# Interface mutations in a nanobody designed against a LAGLIDADG protein

A lone asparagine sits among the mostly nonpolar side chains of a helical surface on the target, a homing endonuclease LAGLIDADG domain-containing protein from Chloroflexota. The binder directed at this surface is a 122-residue nanobody. All structures and binding outcomes here are computed, not measured.

Target sequence: MKHTHEDKPKTSGISDFDLGYIMGIIVGEGSFTGDWRNPCLQIKLHQRDLAVLEFLQNALGGKIYGPYHHGDRHYSMWILRGDELDQAVDLFVRHLPPSHRRSQFLAWLAKYAQWSERYADYLRPTNNPESIS

Starting nanobody: QVQLVESGGGSVQPGESLRLSCQASGRDTSSFVYAWYRQAPGKQRELVARITAFGIISYGDSAWGRFTISRDNTRNTVYLQMTSLNVEDTAVYYCNGKGVNFPFSPEPEDYWGRGTQVTVSS

A model of the two together, with the target as the first chain:
């Protein structure tokens, strides 16, 4: 038998479709960045796609900045940082699919683990990653 | 078709604790973003705490260090644990639930409870 049974954690309430969409947009548009010791995830989209940024905000938190108008460019930015980002990192560890973006994420996570026990904990091997969903 | 009903409000003295509950009914709301807002007389409604379907939490300035939001999806219930209450926390507390809909789905749903009164006085 697999020991997995009715003791599994409660579902997160986010559909597999919504989770896949979120991870997909991060793979395509996400920027794992930051300053000195302050990690940040940001996504910039054309202003016409503001609804996508609003969906990200409702799912993960963060703030939307803009719209900005630079010449013919009209865009807004979704920025996730601080405790909301730190909480979301677990989701990215579990679900960000194999990709160049995941490689960037893992390098970024390792960088900021130098100043965050929480991030360092995400990098430690576990015998059973939590199915918190 | 979702109804939100708050409970747990009441009168307490400064320094005491209260736990507010918001019970959702009508259908499964596990995908909802929930928030607590409050409104004191003569003031604007303000965010107290928010919790997403993934359990990601943010707090407004008024809640820092004293309040904790949580959710129990099996009971369709959201909680606000308030500690170290003071007179400035006197307000009507409202539960807000939003159906988080991807832009290709039906329009987002936005539900509010009727509110529960919290009064802090000596």
């Amino acid at each position: 038998m697999k020991h997995t049974h009715e003791d599994k954690p409660k579902t997160s309430g986010i559909s597999d479709f919504d989770l896949g969409y979120i991870m997909g947009i991060i793979v395509g548009e996400g920027s794992f960045t930051g300053d000195w010791r302050n990690p940040c995830l940001q996504i910039k989209l054309h202003q016409r796609d503001l609804a996508v940024l609003e969906f990200l905000q409702n799912a993960l938190g963060g703030k939307i900045y803009g719209p900005y108008h630079h010449g013919d460019r009209h865009y807004s930015m979704w920025i996730l940082r601080g405790d909301e980002l730190d909480q979301a990192v677990d989701l990215f560890v579990r679900h960000l699919p194999p990709s160049h973006r995941r490689s960037q994420f893992l390098a970024w996570l390792a960088k900021y683990a130098q100043w965050s026990e929480r991030y360092a904990d995400y990098l430690r091997p576990t015998n059973n990653p939590e199915s918190i969903s | 078709q979702v109804q939100l009903v708050e409970s747990g409000g009441g009168s307490v003295q400064p320094g005491e604790s209260l736990r507010l509950s918001c019970q959702a009914s009508g259908r499964d709301t596990s995908s909802f973003v929930y928030a607590w807002y409050r409104q004191a007389p003569g003031k604007q409604r303000e965010l107290v705490a928010r919790i997403t379907a993934f359990g990601i939490i943010s707090y407004g300035d008024s809640a820092w260090g004293r309040f904790t939001i949580s959710r129990d999806n099996t009971r369709n219930t959201v909680y606000l644990q308030m500690t170290s209450l003071n007179v400035e926390d006197t307000a009507v507390y409202y539960c807000n639930g939003k159906g988080v809909n991807f832009p290709f789905s039906p329009e987002p749903e936005d539900y509010w409870g009727r509110g529960t009164q919290v009064t802090v006085s000596s």

Numbering is sequential along each chain, not by an antibody scheme. Initially, binder V33 (CDR1) and V100 (CDR3) rest against that asparagine, target N58. Each candidate mutates the working design, the best nanobody so far.

## 1. F54Y

The F54Y variant shows poorer predicted binding and is set aside. In CDR2, binder F54 occupies a hydrophobic pocket formed by target I14, L19, I22, L60 and L91. Tyrosine keeps I14 and L91 and reaches target T11, but loses the rest, suggesting that its hydroxyl is hard to accommodate among aliphatic side chains.

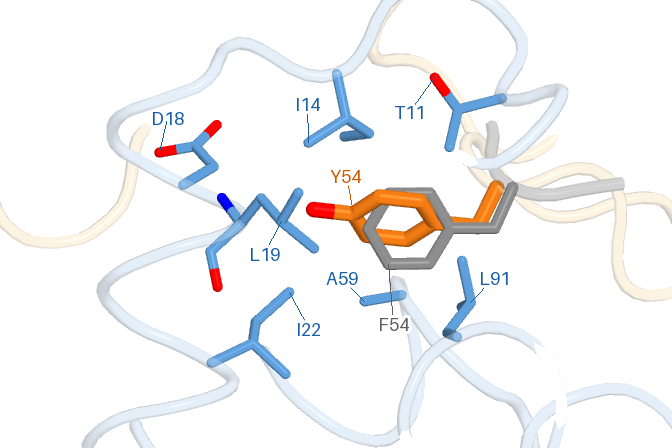
F54Y, with the old side chain gray, the new one orange, and target residues including I14, L19, I22 and L91 blue. Only one of the repeated predictions is pictured each time, with dashes for its possible hydrogen bonds; some don't hold up in repeat predictions, and the text doesn't count them.

## 2. I56T

Predicted binding after I56T is much weaker, so isoleucine stays. This CDR2 residue lies against target L60, E84, Q87 and A88, whereas the threonine candidate cannot be placed reliably. A smaller, more polar side chain probably covers this patch poorly.

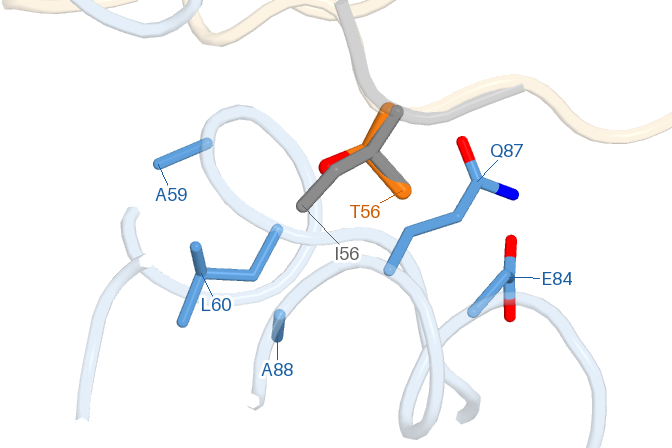
I56T beside target L60, E84, Q87 and A88.

## 3. I57L/F102W

With I57L/F102W, modelled binding holds about steady, and the working design is unchanged. Binder residue 57 in CDR2 hydrogen-bonds to target Q87 through its backbone, which leucine also supplies. In CDR3, tryptophan covers target Y21 and F55 as phenylalanine does, consistent with a conservative aromatic exchange.

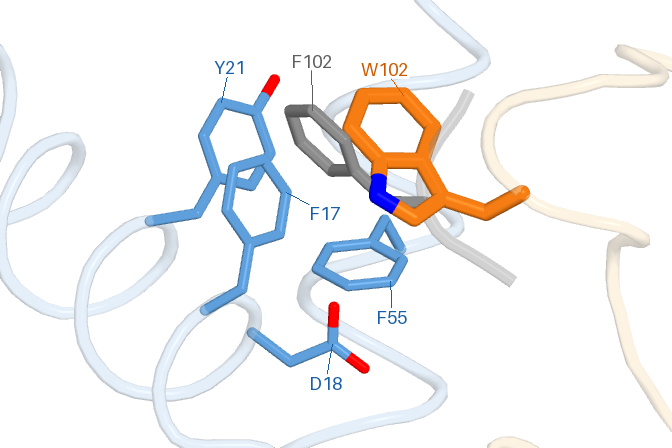
F102W near target F17, D18, Y21 and F55.

## 4. F54Y/P103E

In a word, the prediction for F54Y/P103E is worse, and neither mutation is kept. Binder Y54 forms hydrogen bonds to target R94 and, backbone to backbone, to A59, but leaves L19 and I22. Binder position 103 in CDR3 has no stable contact before or after. The polar gains apparently do not repay the lost hydrophobic burial, although the glutamate may also contribute.

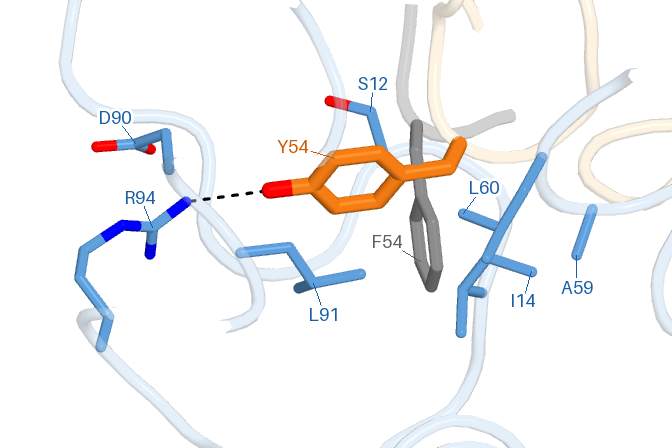
F54Y among target I14, A59, L60, L91 and R94.

## 5. F54I/S58H

In this model, F54I/S58H appears to weaken binding, and the pair is dropped. Isoleucine touches target I14, A59 and L60 but misses L19, I22 and L91. Also in CDR2, histidine replaces the serine's hydrogen bond to target E84 with a marginal contact. Either loss could account for the decline.

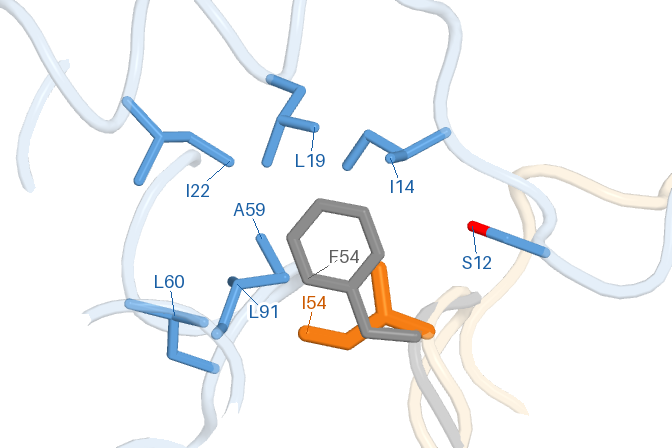
F54I with target I14, L19, I22, A59, L60 and L91.

## 6. I57M/F102M

The I57M/F102M candidate is computed to be roughly neutral for binding and is not adopted. The backbone bond from binder residue 57 to target Q87 again survives a side-chain change. Binder M102 keeps target F55 but releases Y21, which binder P103 picks up, perhaps in compensation.

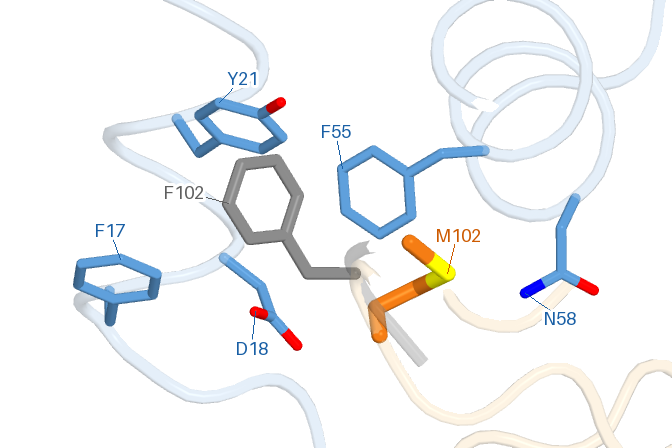
F102M near target Y21, F55 and N58.

## 7. T29V/G99R

The T29V/G99R variant shows better predicted binding and becomes the working design. Binder position 29 in CDR1 has no persistent contact in either form, and the new R99 in CDR3 only grazes target N58, but the pose shifts. Binder F102 leaves target Y21 and F55, binder N101 settles on F55, and binder V100 gains contact with target A59 and a backbone hydrogen bond to N58. The benefit seems indirect, through a reseated CDR3, and cannot be assigned to either mutation alone.

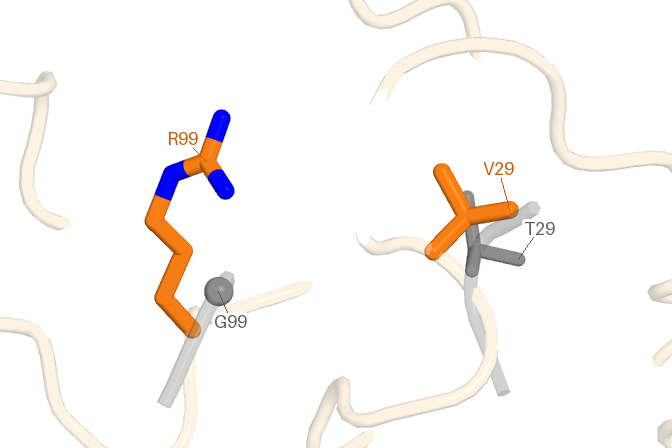
G99R and T29V, with no target residue close enough to be drawn.

## 8. S31L/F102T

Binding after S31L/F102T is predicted to be far weaker, and both mutations are discarded. Beforehand, binder S31 in CDR1 only skims target G13 and I14, and binder F102 skims target N58. The candidate has no dependable pose, and such light contacts do not explain so large a loss.

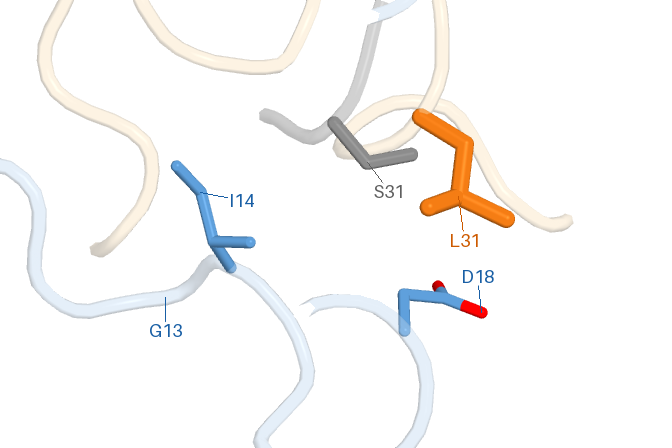
S31L beside target G13, I14 and D18.

## 9. N101R/P103H

With N101R/P103H, modelled binding worsens, so the working design stands. Arginine loosens the asparagine's contact with target F55, and histidine gives up the proline's seat on target A51 and E54. Binder F102 returns to target Y21 and F55, while binder V100 loses its bond to N58 and binder F104 leaves F55. The larger polar side chains, or the loss of proline's rigidity, may unsettle CDR3.

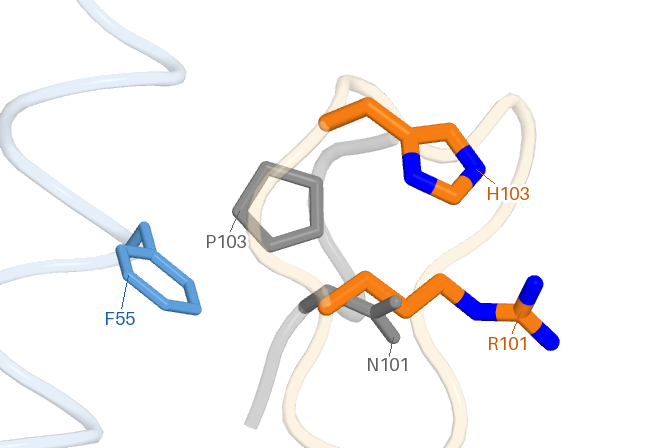
P103H and N101R near target F55, with the old binder laid onto the new pose.

## 10. F54V/F104I

The computed outcome of F54V/F104I is, in short, worse, and the pair is rejected. Valine retains only target I14 and L91 in the CDR2 pocket. In CDR3, the F104 ring lies across target Y21, A51, V52 and F55, whereas isoleucine finds no lasting contact. The bond from binder V100 to target N58 also disappears. Both smaller, branched side chains probably lack the reach of a phenyl ring.

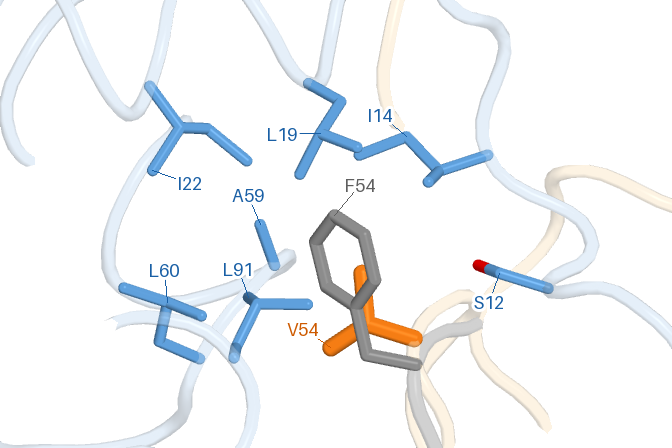
F54V with target I14, L19, I22, L60 and L91.

## 11. K98H/F102M

In this model, K98H/F102M leaves the nanobody far worse at binding, and it is not retained. Binder position 98 in CDR3 brushes target N58 before and after. Position 102 moves from the edge of N58 onto target Y21 and F55, and the pose shifts. Binder V100 loses target A59 and its bond to N58, and binder P103 loses target A51. Methionine was tolerated in candidate 6, so the cost may reflect the histidine or the different CDR3 arrangement.

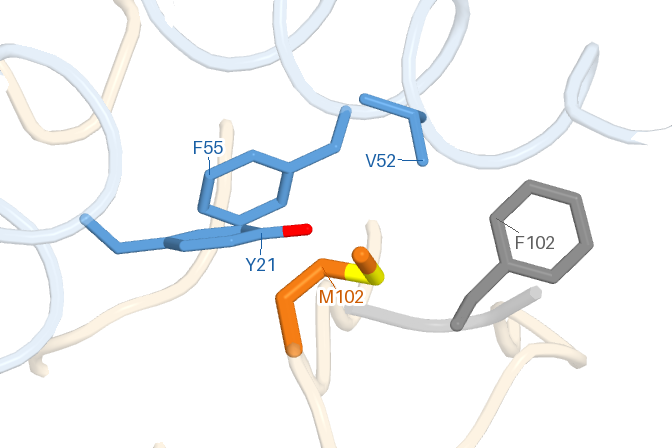
F102M near target Y21, V52 and F55, with the old binder superimposed on the new pose.

## 12. R99T/P103Y

The R99T/P103Y candidate is predicted to destabilize binding and is set aside. Threonine, like arginine, hardly meets target N58, while tyrosine trades the proline's contacts with target A51 and E54 for F17. In the shifted pose, binder F102 again occupies target Y21 and F55, and binder V100 loses its backbone bond. The resemblance to candidate 9 suggests that proline helps shape the loop.

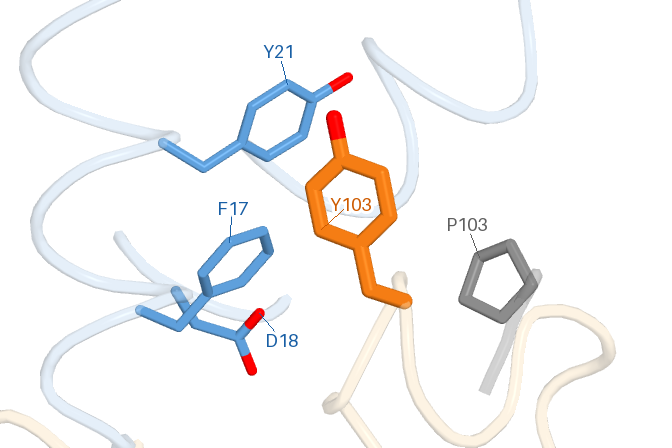
P103Y near target F17, D18 and Y21, with the old binder overlaid on the new pose.

## 13. S30D/F102L

The S30D/F102L variant shows poorer computed binding and is not kept. In CDR1, aspartate sits more firmly against target G13 than serine does, and leucine in CDR3 settles on target Y21 and F55. However, binder N101 loses F55, and binder V100 loses target A59 and its bond to N58. Closer packing at the mutated positions appears to come at the expense of other CDR3 contacts.

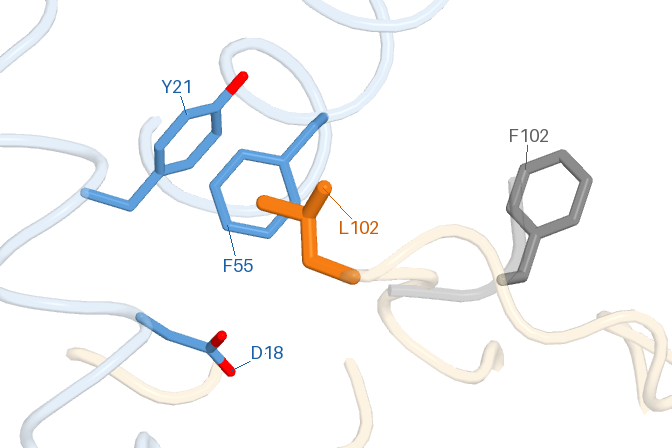
F102L beside target D18, Y21 and F55, with the old binder laid onto the new pose.

## 14. F54Y/F104I

Expected binding after F54Y/F104I is much weaker, and both phenylalanines stay. The mutations alter the ring in the target pocket around I14 and L91 and remove the one on target Y21, A51, V52 and F55. No reliable pose emerges, plausibly because both hydrophobic anchors are disturbed together.

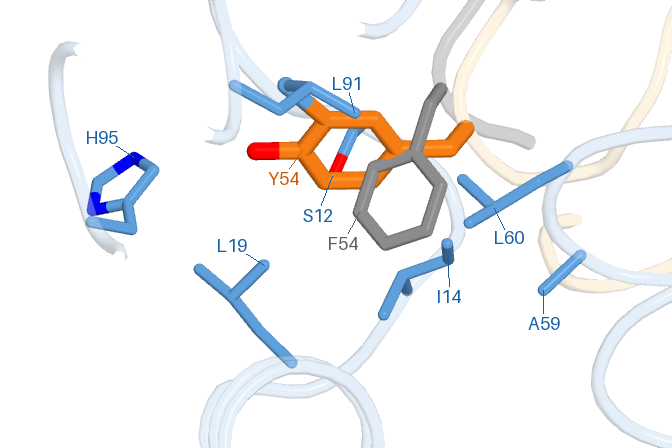
F54Y among target I14, L19, L60, L91 and H95.

## 15. F54Y

With F54Y alone in the current working design, predicted binding worsens, and phenylalanine remains. Tyrosine preserves contact with target I14, L19, I22, A59 and L91, losing only L60. A decline despite such similar packing suggests that this nonpolar pocket does not compensate for stripping water from a hydroxyl.

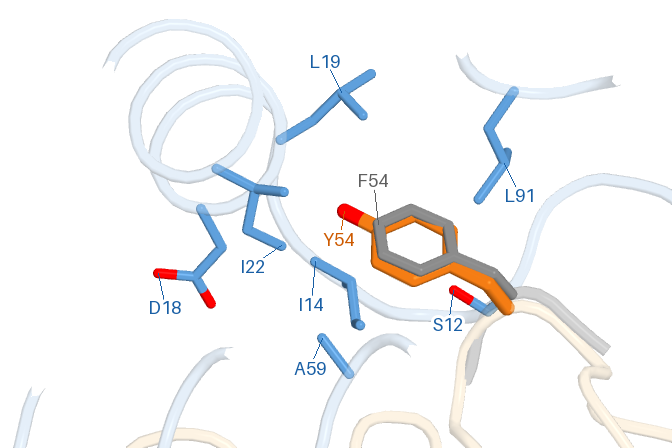
F54Y with target I14, L19, I22, A59 and L91.

## 16. A53P

In a word, the prediction for A53P is better, and the mutation joins the working design. The CDR2 alanine rests on target I14, whereas proline lightly touches the target loop from T11 to I14, as well as N58. These faint contacts do not clearly explain the gain. Proline restricts backbone motion and may hold the adjacent binder F54 ready for its pocket.

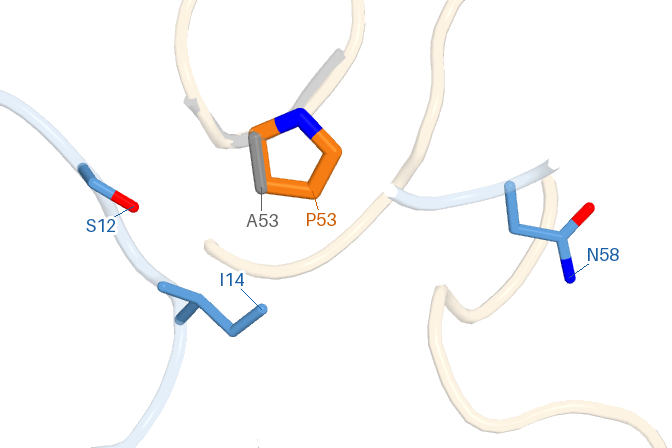
A53P beside target S12, I14 and N58.

## 17. R99G/F102A

In this model, R99G/F102A appears to strengthen binding, and both mutations are carried forward. The restored glycine grazes target N58 just as arginine does. Binder F102, which by now has a backbone hydrogen bond to N58, becomes an alanine without stable contact. Binder V100 gains target F55, and binder N101 exchanges F55 for a hydrogen bond to target D18. Removing bulk may let these neighbors settle, although the individual effects are not separated.

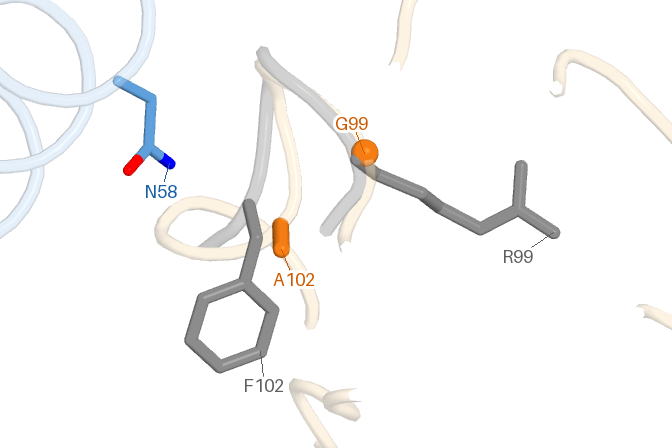
F102A and R99G near target N58.

## 18. V33S/T52I

The V33S/T52I candidate is computed to be strongly destabilizing for binding and is rejected. In CDR1, serine replaces the valine's packing against target N58 with a hydrogen bond to its backbone. In CDR2, isoleucine still touches target A59 and L60 but loses the threonine's hydrogen bond to the A59 backbone. Binder F54 also loses A59, and binder V100 loses its packing against N58. This stretch appears sensitive to where polar and nonpolar groups are placed.

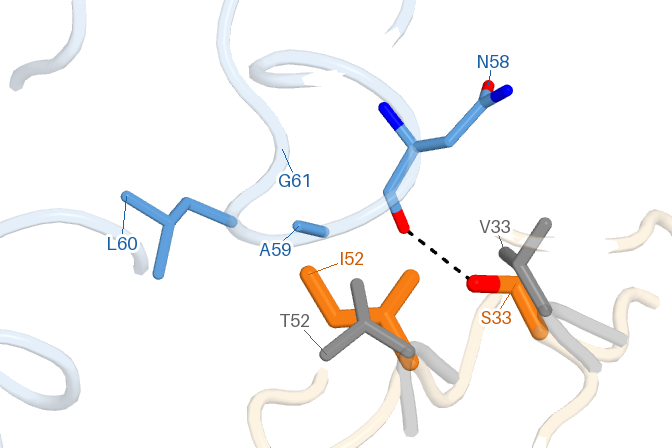
T52I and V33S with target N58, A59, L60 and G61.

## What the predictions favor

The best design is candidate 17, which differs from the start by T29V/A53P/F102A. It is predicted to bind far better than the starting nanobody, and its interface is modelled with confidence.

Final nanobody: QVQLVESGGGSVQPGESLRLSCQASGRDVSSFVYAWYRQAPGKQRELVARITPFGIISYGDSAWGRFTISRDNTRNTVYLQMTSLNVEDTAVYYCNGKGVNAPFSPEPEDYWGRGTQVTVSS

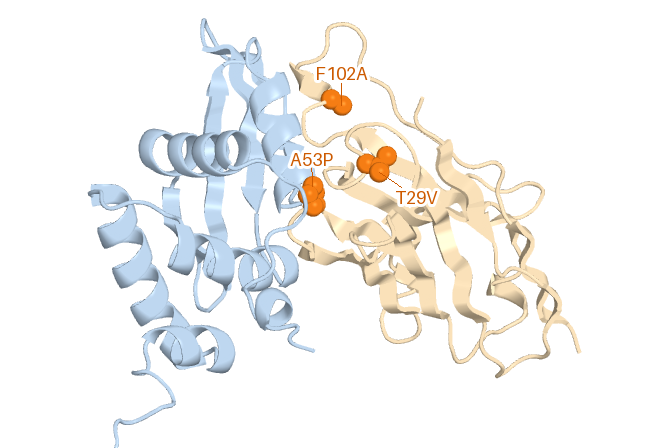
The whole final complex, with the target pale blue, the binder pale orange and side chains that differ from the start as orange spheres.

The predictions favor a hydrophobic CDR2 core with polar contacts at its edges. Binder F54 fills the pocket of target I14, L19, I22, A59, L60 and L91, and every candidate with tyrosine, isoleucine or valine there fares worse. Beside it, proline is preferred to alanine at position 53, where the final backbone bonds to target S12, and nonpolar isoleucine to threonine at 56. The small hydroxyl residues T52 and S58 of the binder bond to the target A59 backbone and E84, respectively, though each is mutated only in a pair. Binder position 57 acts through its backbone and appears to tolerate leucine or methionine.

Around target N58 and F55, the favored arrangement places binder V33 and V100 against the asparagine and preserves the V100 backbone bond. Polar binder N101 reaches target D18, rigid binder P103 rests on target A51 and E54, and aromatic binder F104 covers target Y21, A51, V52 and F55. The best design keeps binder positions 99 and 102 small. Once CDR3 is seated this way, every candidate that draws residue 102 onto target Y21 and F55 loses the V100 bond and is predicted to bind less well. The predictions therefore favor keeping both phenylalanine anchors and avoiding new contacts that displace the loop.